# Nanobody variants against a bacterial CheW-like domain-containing protein

The target is a bacterial CheW-like domain-containing protein: MVEETDTPEGNRETPEEEYATPDLRACTFSVGERVYSVDMEYLRGVAELTEVVPLPLSPAYVEGIAPLRGSAVPVVNLAVLKETPEEKAPERWLIVLEVEREFLGIAVNEMPDLSEDYKGEFIDVPEFFETYRVR

The starting nanobody, numbered sequentially along its chain: EVQLVESGGGLVQPGGSLTLSCAASGFTVMFMDLAWYRQAPGKKRELVAGIEFDYRTNYMDSVKGRFTISRDNAKNSVYLQMNSLRAEDTAVYYCAATEILPSGREYWGQGTLVTVSS

Computed backbone of the complex, before any changes:
């Protein structure tokens, strides 16, 4: 039963735990030989990329649309966008970003990582959305 | 094989403590929300505690201050430290992992029994 999830919500102060809690700040990923990072603040999630519906007349860096419940997420190929061509892996991941209820996904060949530090080229997510928004 | 396996349940006296563990195999929990649910005989399953992929936590009111959820992504595991146990905490405890995307997949364990009795 997929529809019955009672995921906890909200921020709260908790007592210190016996296990270390990392101070995660960034989602870090590779495209070709380049490393990029985005703020965790804008990260909605990461999922295996299973299906992309082509979007006619879109820019070359837009692979199409990935359907998500209640939303359609444009899929960006950052390698094309950054002119650093990379062959698509047989199994890929979608990094889903959210700004003001709009979604944008970055397709990557390898599963991204969460880190305490920003690594590689920092992507300003709000600026990225304004520049590459698909309407 | 994809599975979640709970351990650490058992019989404990009121006021005692237990630590529940849940280990995932066949998938990584790093980008998932993790939670503990419980179901007592004759009652509906209820959310006990959750920990999001960014470590934000939430607890049901009756366990706040007594239970602590934690995660260890390197060990692909989630834990529930239960202190000051009461008779009403008696239940089968289930571990769950959920993708945070709207169409995300959901994984459940088989459950571990916690009995709080004199």
């Amino acid at each position: 039963m997929v529809e019955e999830t009672d995921t906890p919500e909200g921020n709260r102060e908790t007592p210190e735990e016996e296990y270390a809690t990392p101070d995660l700040r960034a989602c870090t990923f590779s495209v070709g030989e380049r490393v990029y990072s985005v703020d965790m603040e804008y990260l909605r999630g990461v999922a295996e990329l299973t299906e992309v519906v082509p979007l006619p007349l879109s820019p070359a860096y837009v692979e199409g649309i990935a359907p998500l419940r209640g939303s359609a997420v444009p899929v960006v190929n950052l390698a094309v966008l950054k002119e650093t061509p990379e062959e698509k892996a047989p199994e890929r991941w979608l990094i889903v970003l959210e700004v003001e209820r709009e979604f944008l996904g970055i397709a990557v060949n390898e599963m991204p990582d969460l880190s305490e530090d920003y690594k590689g080229e920092f992507i300003d997510v709000p600026e990225f959305f304004e520049t590459y928004r698909v309407r | 094989e994809v599975q979640l396996v709970e351990s650490g349940g058992g019989l404990v006296q009121p006021g005692g403590s237990l630590t529940l563990s849940c280990a995932a195999s066949g998938f990584t929990v790093m980008f998932m929300d993790l939670a503990w649910y419980r179901q007592a005989p004759g009652k509906k399953r209820e959310l006990v505690a959750g920990i999001e992929f960014d470590y934000r936590t939430n607890y049901m009111d009756s366990v706040k201050g007594r239970f602590t959820i934690s995660r260890d992504n390197a060990k692909n595991s989630v834990y529930l430290q239960m202190n000051s146990l009461r008779a009403e905490d008696t239940a089968v405890y289930y571990c769950a992992a959920t993708e945070i995307l709207p169409s995300g997949r959901e994984y459940w364990g088989q459950g571990t029994l916690v009995t709080v009795s004199s």

All structures and binding outcomes here are computed predictions, not measurements.

## G50Y

What happens when the binder's G50, in CDR2, becomes tyrosine? The variant comes out about level with the start in the prediction, and the edit is not kept. Glycine has no stable contact with the target, and the new ring, in a shifted pose, only grazes target V2 and E3.

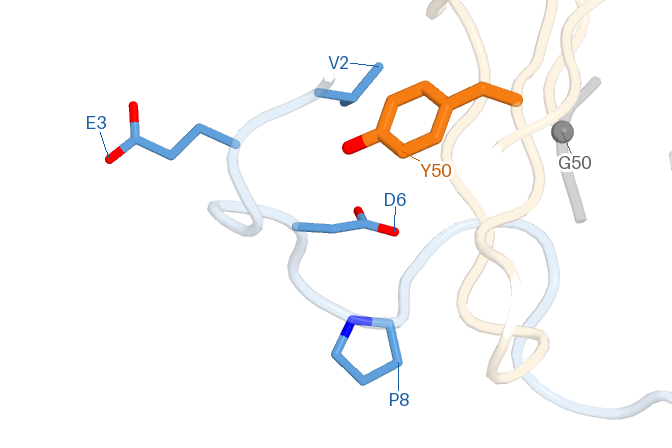
G50Y near target V2 and E3, with the old side chain gray, the new one orange and target residues blue. Here and below, any dashes link polar atoms that lie close in one sampled model; the discussion ignores those that don't recur across predictions.

## I100R

How does I100R, which puts a positive charge in CDR3, fare? It outperforms the start in silico and becomes the best design so far. Isoleucine rests against target R44 and G45, whereas the arginine, after a shift in pose, hydrogen-bonds to R44 through its own backbone. Two arginines offer no charge attraction, so the gain may come from how the loop sits.

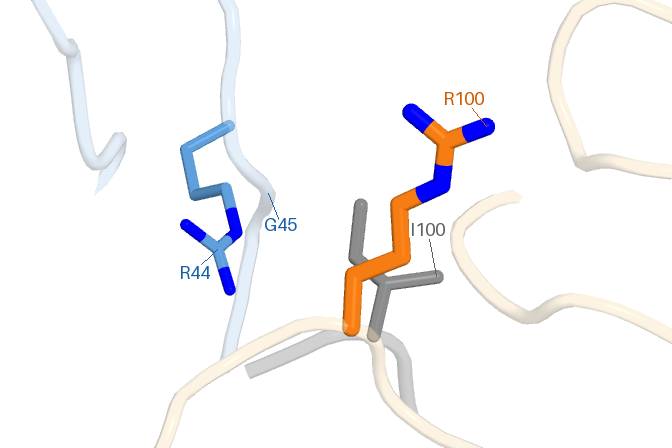
I100R with target R44 and G45.

## F31Y

What does one added hydroxyl do at F31, in the binder's CDR1? F31Y falls far behind the best design so far in the prediction. Phenylalanine lies against target V46, M111, P112 and L114, a hydrophobic patch. Tyrosine keeps most of that contact and hydrogen-bonds to the P112 backbone, but the pose moves: binder P102 leaves target L68, and binder R105 nears the like-charged target R69. The new bond apparently cannot pay for the rearrangement, or for a polar group in nonpolar surroundings.

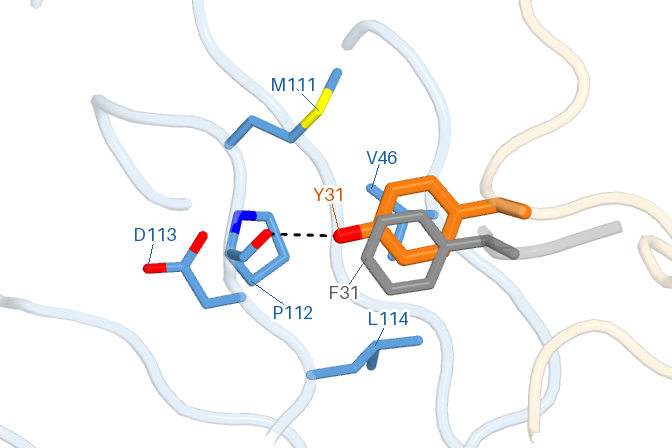
F31Y with target V46, M111, P112 and L114.

## R100Y

And if the binder's R100 becomes tyrosine? This variant underperforms in silico, so arginine stays. The tyrosine leans on target R44 and hydrogen-bonds to it, and the altered pose brings binder F53 against target R44 and G45, and binder P102 against target P67. The bond from the binder's backbone is gone, however, and it may matter more than the added contacts.

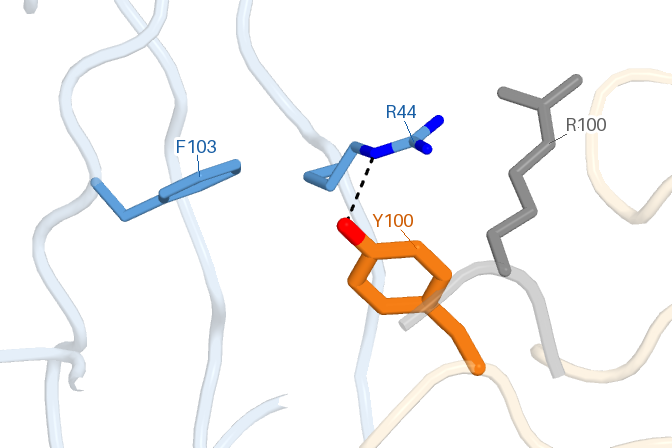
R100Y with target R44 and F103.

## F53L and R100Q

What comes of pairing F53L in CDR2 with R100Q in CDR3? The pair comes out behind in the prediction and is dropped. Phenylalanine sits against target M40 and L43, while leucine only skims that area. Glutamine hardly reaches target R44 and lacks the backbone hydrogen bond. Both sites loosen as the pose shifts, so neither edit can take the blame alone.

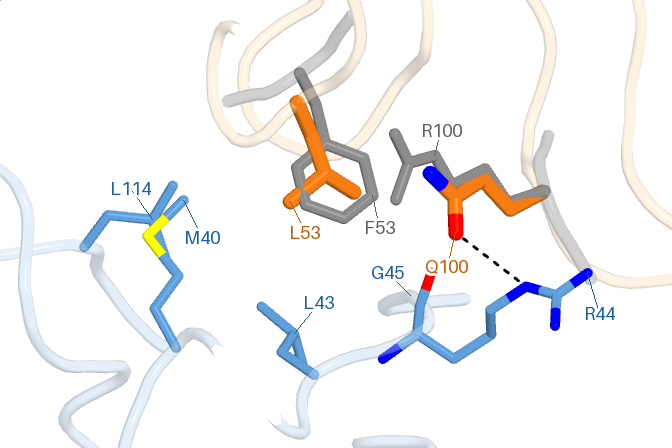
F53L and R100Q with target M40, L43, R44, G45 and L114.

## L101G

What if L101G strips a side chain from CDR3? The prediction is about unchanged, and leucine is retained. It contacts target R44, G45, A47 and V96, whereas glycine merely brushes A47 and L68. The binder resettles, though: its E99 meets target A47, and its R100 gains a hydrogen bond to the backbone of target R44. These may offset the lost packing and the closer approach of the two positive charges.

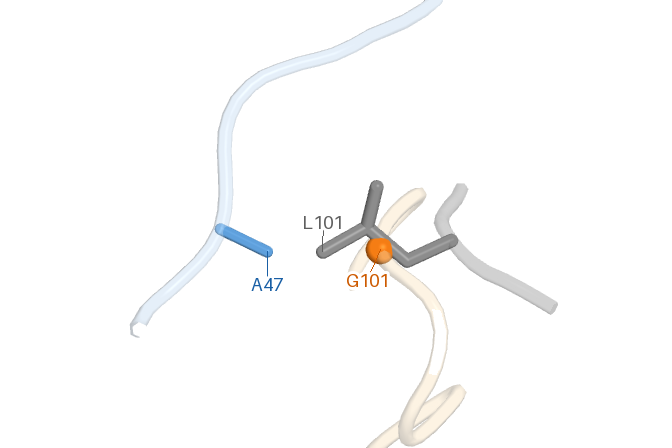
L101G near target A47, with the old binder laid onto the new pose.

## L101N

How does asparagine do at the same position? L101N underperforms the best design so far in silico. The leucine's packing gives way to faint contacts with target R44 through A47 and with L68, although in the shifted pose binder F31 reaches target D113. Since glycine is tolerated in this design, lost bulk alone is an unlikely cause. A polar amide may be costly beside this largely nonpolar surface.

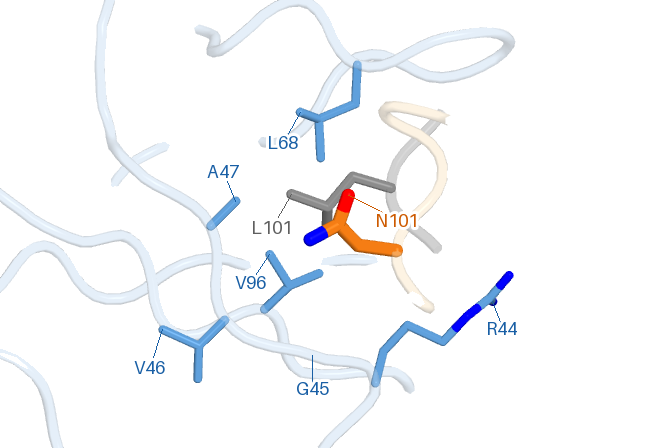
L101N with target R44, G45, V46, A47, L68 and V96.

## F31I

Can isoleucine stand in for the binder's F31? F31I comes out far behind in the prediction. The variant cannot be placed reliably on the target, so there are no new contacts to compare with the ring's hold on target V46, M111, P112 and L114. Taken with F31Y, this suggests that the patch favors a side chain that is both flat and nonpolar.

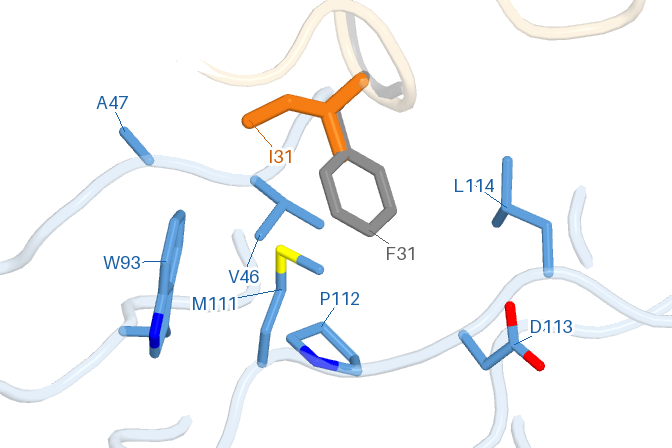
F31I laid onto the earlier design's pose, with target V46, M111, P112 and L114.

## F53M and S103G

Where do F53M in CDR2 and S103G in CDR3 leave the binder? Together they come out ahead in the prediction, and both join R100 in the best design so far. Methionine keeps the contacts with target M40 and L43 and adds L114, as a flexible hydrophobic chain plausibly can. Glycine gives up the serine's packing against target L68 and R69. Meanwhile binder P102 moves from target L68 to R44, and binder R105 settles against target R69 despite their like charges. Either edit, or both, could supply the gain.

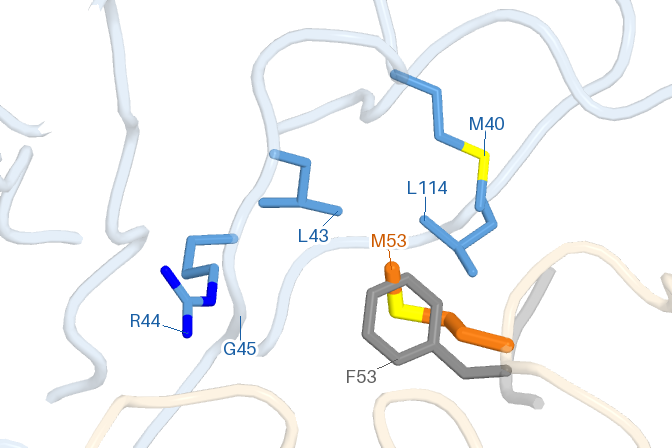
F53M with target M40, L43, R44, G45 and L114.

## R100W and G103Y

What is the effect of two aromatic edits in CDR3, R100W and G103Y? The variant underperforms by a wide margin in silico. Tryptophan lies against target R44 and keeps the hydrogen bond from the binder's backbone, but loses the one that arginine's side chain makes to the R44 backbone. Tyrosine meets target R69 and G70, where glycine has almost no contact. The lost bond or the added bulk could be responsible, and the shift in pose does not tell them apart.

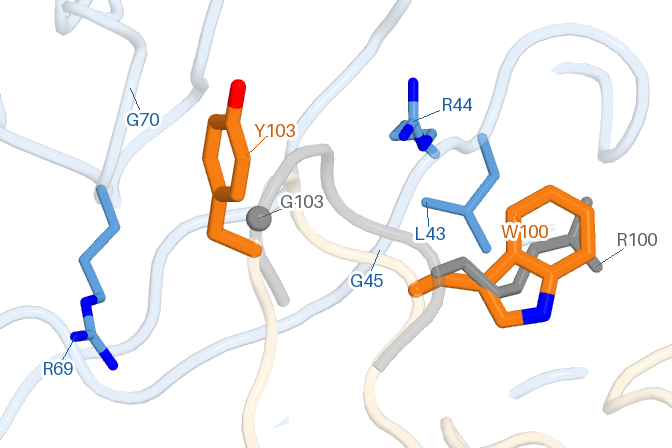
R100W and G103Y with target R44, G45, R69 and G70.

## L101G alongside M53 and G103

How does L101G fare now that the binder carries M53 and G103? This time it lands far behind in the prediction. Leucine's contacts with target G45, L68 and V96 vanish, and glycine only grazes R44. As the pose changes, binder R100 loses its backbone hydrogen bond to target R44, and binder P102 slips back to target L68. Perhaps glycines at both 101 and 103 leave the loop too flexible. An edit tolerated in one design can be costly in a close relative.

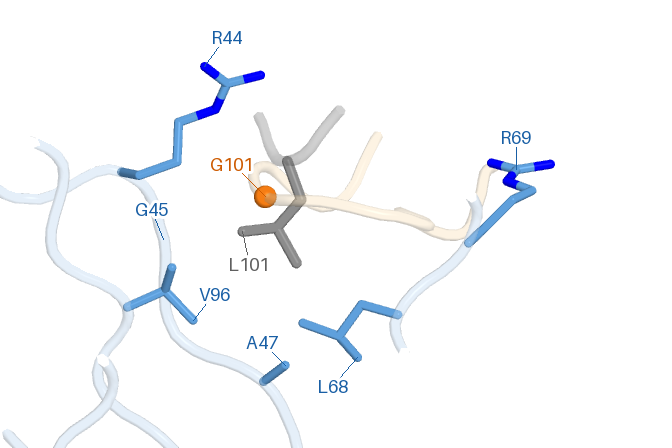
L101G with target R44, G45, L68 and V96.

## M53W

Suppose the binder's M53 becomes tryptophan: what then? M53W trails the best design so far in silico. The large ring still contacts target M40 and L43, but trades L114 for R44 and G45 in a shifted pose. A rigid, bulky group may fit this site less easily than methionine does.

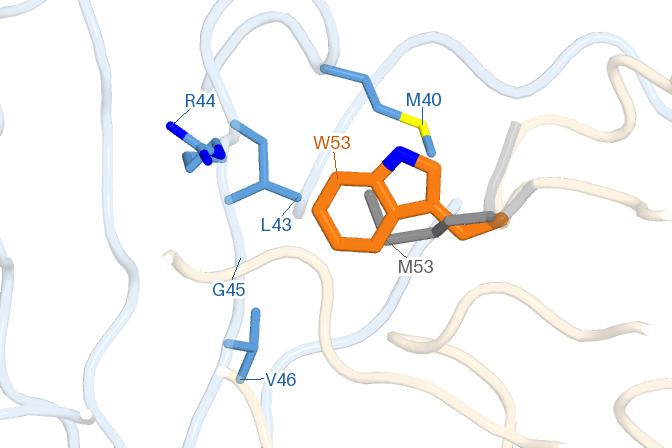
M53W with target M40, L43, R44 and G45, the old binder laid onto the new pose.

## T28Y and G103V

What about T28Y in CDR1 together with G103V in CDR3? The prediction puts this variant behind, and neither edit is kept. Tyrosine contacts target M111, as threonine does. Valine rests on target R69 and bonds to it through the binder's backbone. However, the pose moves, separating binder M53 from target L114 and binder P102 from target R44. Those losses may contribute, but they cannot be assigned to one edit.

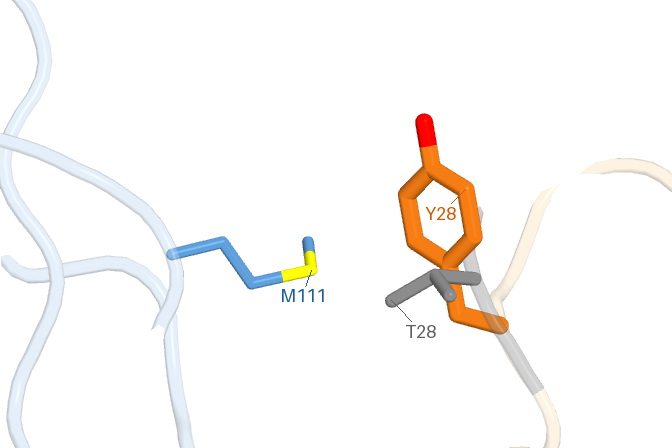
T28Y with target M111.

## Y55K and G103V

Does the answer change when G103V comes with Y55K in CDR2? This pair roughly ties with the best design so far in silico and is not carried forward. Tyrosine lies along target T21, P22 and L24, while lysine contacts D23 and L24, and valine again meets target R69. Binder D54 gains target P22 and binder R100 presses against target R44, but binder M53 loses target M40 and L114, and binder P102 loses R44. The gains and losses may cancel.

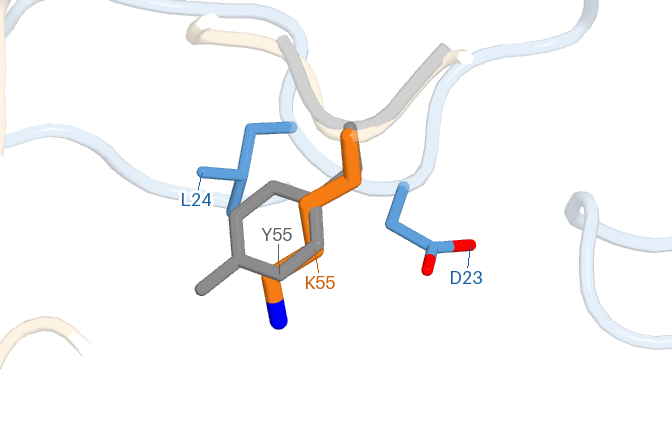
Y55K with target D23 and L24, the old binder laid onto the new pose.

## Y55G

What happens if Y55G removes that CDR2 side chain altogether? The variant outperforms the best design so far in silico, and the edit is kept. Tyrosine's contacts with target T21, P22 and L24 shrink to a light touch on T21 and P22, and binder M53 loses target L114. These losses do not explain the gain. Glycine may let CDR2 take a more favorable shape in the shifted pose.

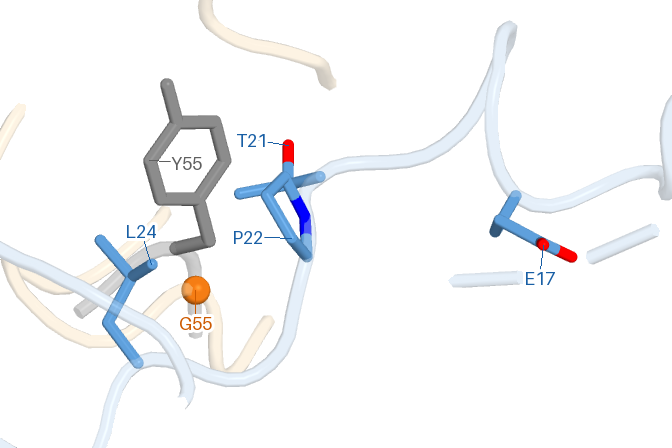
Y55G with target T21, P22 and L24.

## I100R, F53M, S103G and Y55G together

The best design overall carries these four edits and comes out far ahead of the start in the prediction, with a confidently modelled interface: EVQLVESGGGLVQPGGSLTLSCAASGFTVMFMDLAWYRQAPGKKRELVAGIEMDGRTNYMDSVKGRFTISRDNAKNSVYLQMNSLRAEDTAVYYCAATERLPGGREYWGQGTLVTVSS

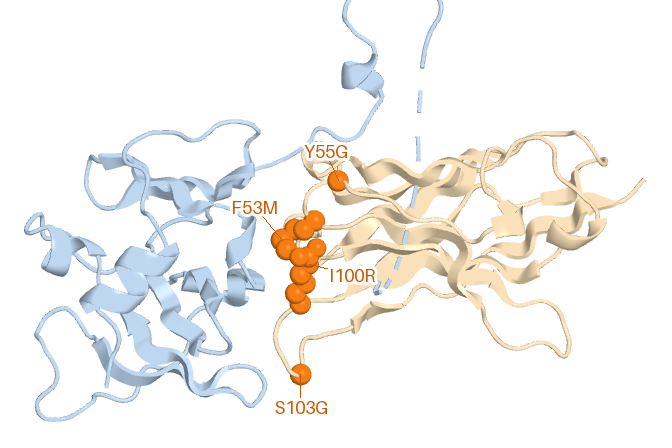
The whole final complex, with the target pale blue, the binder pale orange and the side chains that differ from the start as orange spheres.

So what does this target want from a binder? In CDR1, the predictions strongly favor phenylalanine at 31 against target V46, M111, P112 and L114, flanked by binder T28 and M30. In CDR3, they favor arginine at 100, its backbone bonded to target R44, and leucine at 101 against target G45, L68 and V96. Binder P102 also meets target F103, and binder E99 forms a salt bridge with target R69.

In CDR2, they favor glycine at 55 and methionine at 53, the latter introduced together with glycine at 103. In that setting, binder I51 contacts target T21, while binder D54 touches target M40 and makes a backbone-to-backbone hydrogen bond with target L24.

The predictions disfavor a hydroxyl or a branched aliphatic chain at binder position 31, tryptophan at 53, aromatic rings at 100, and asparagine at 101, as well as glycine at 101 once M53 and G103 are present. Extra contacts alone are a poor guide, since several bulkier variants add them and still come out behind in silico.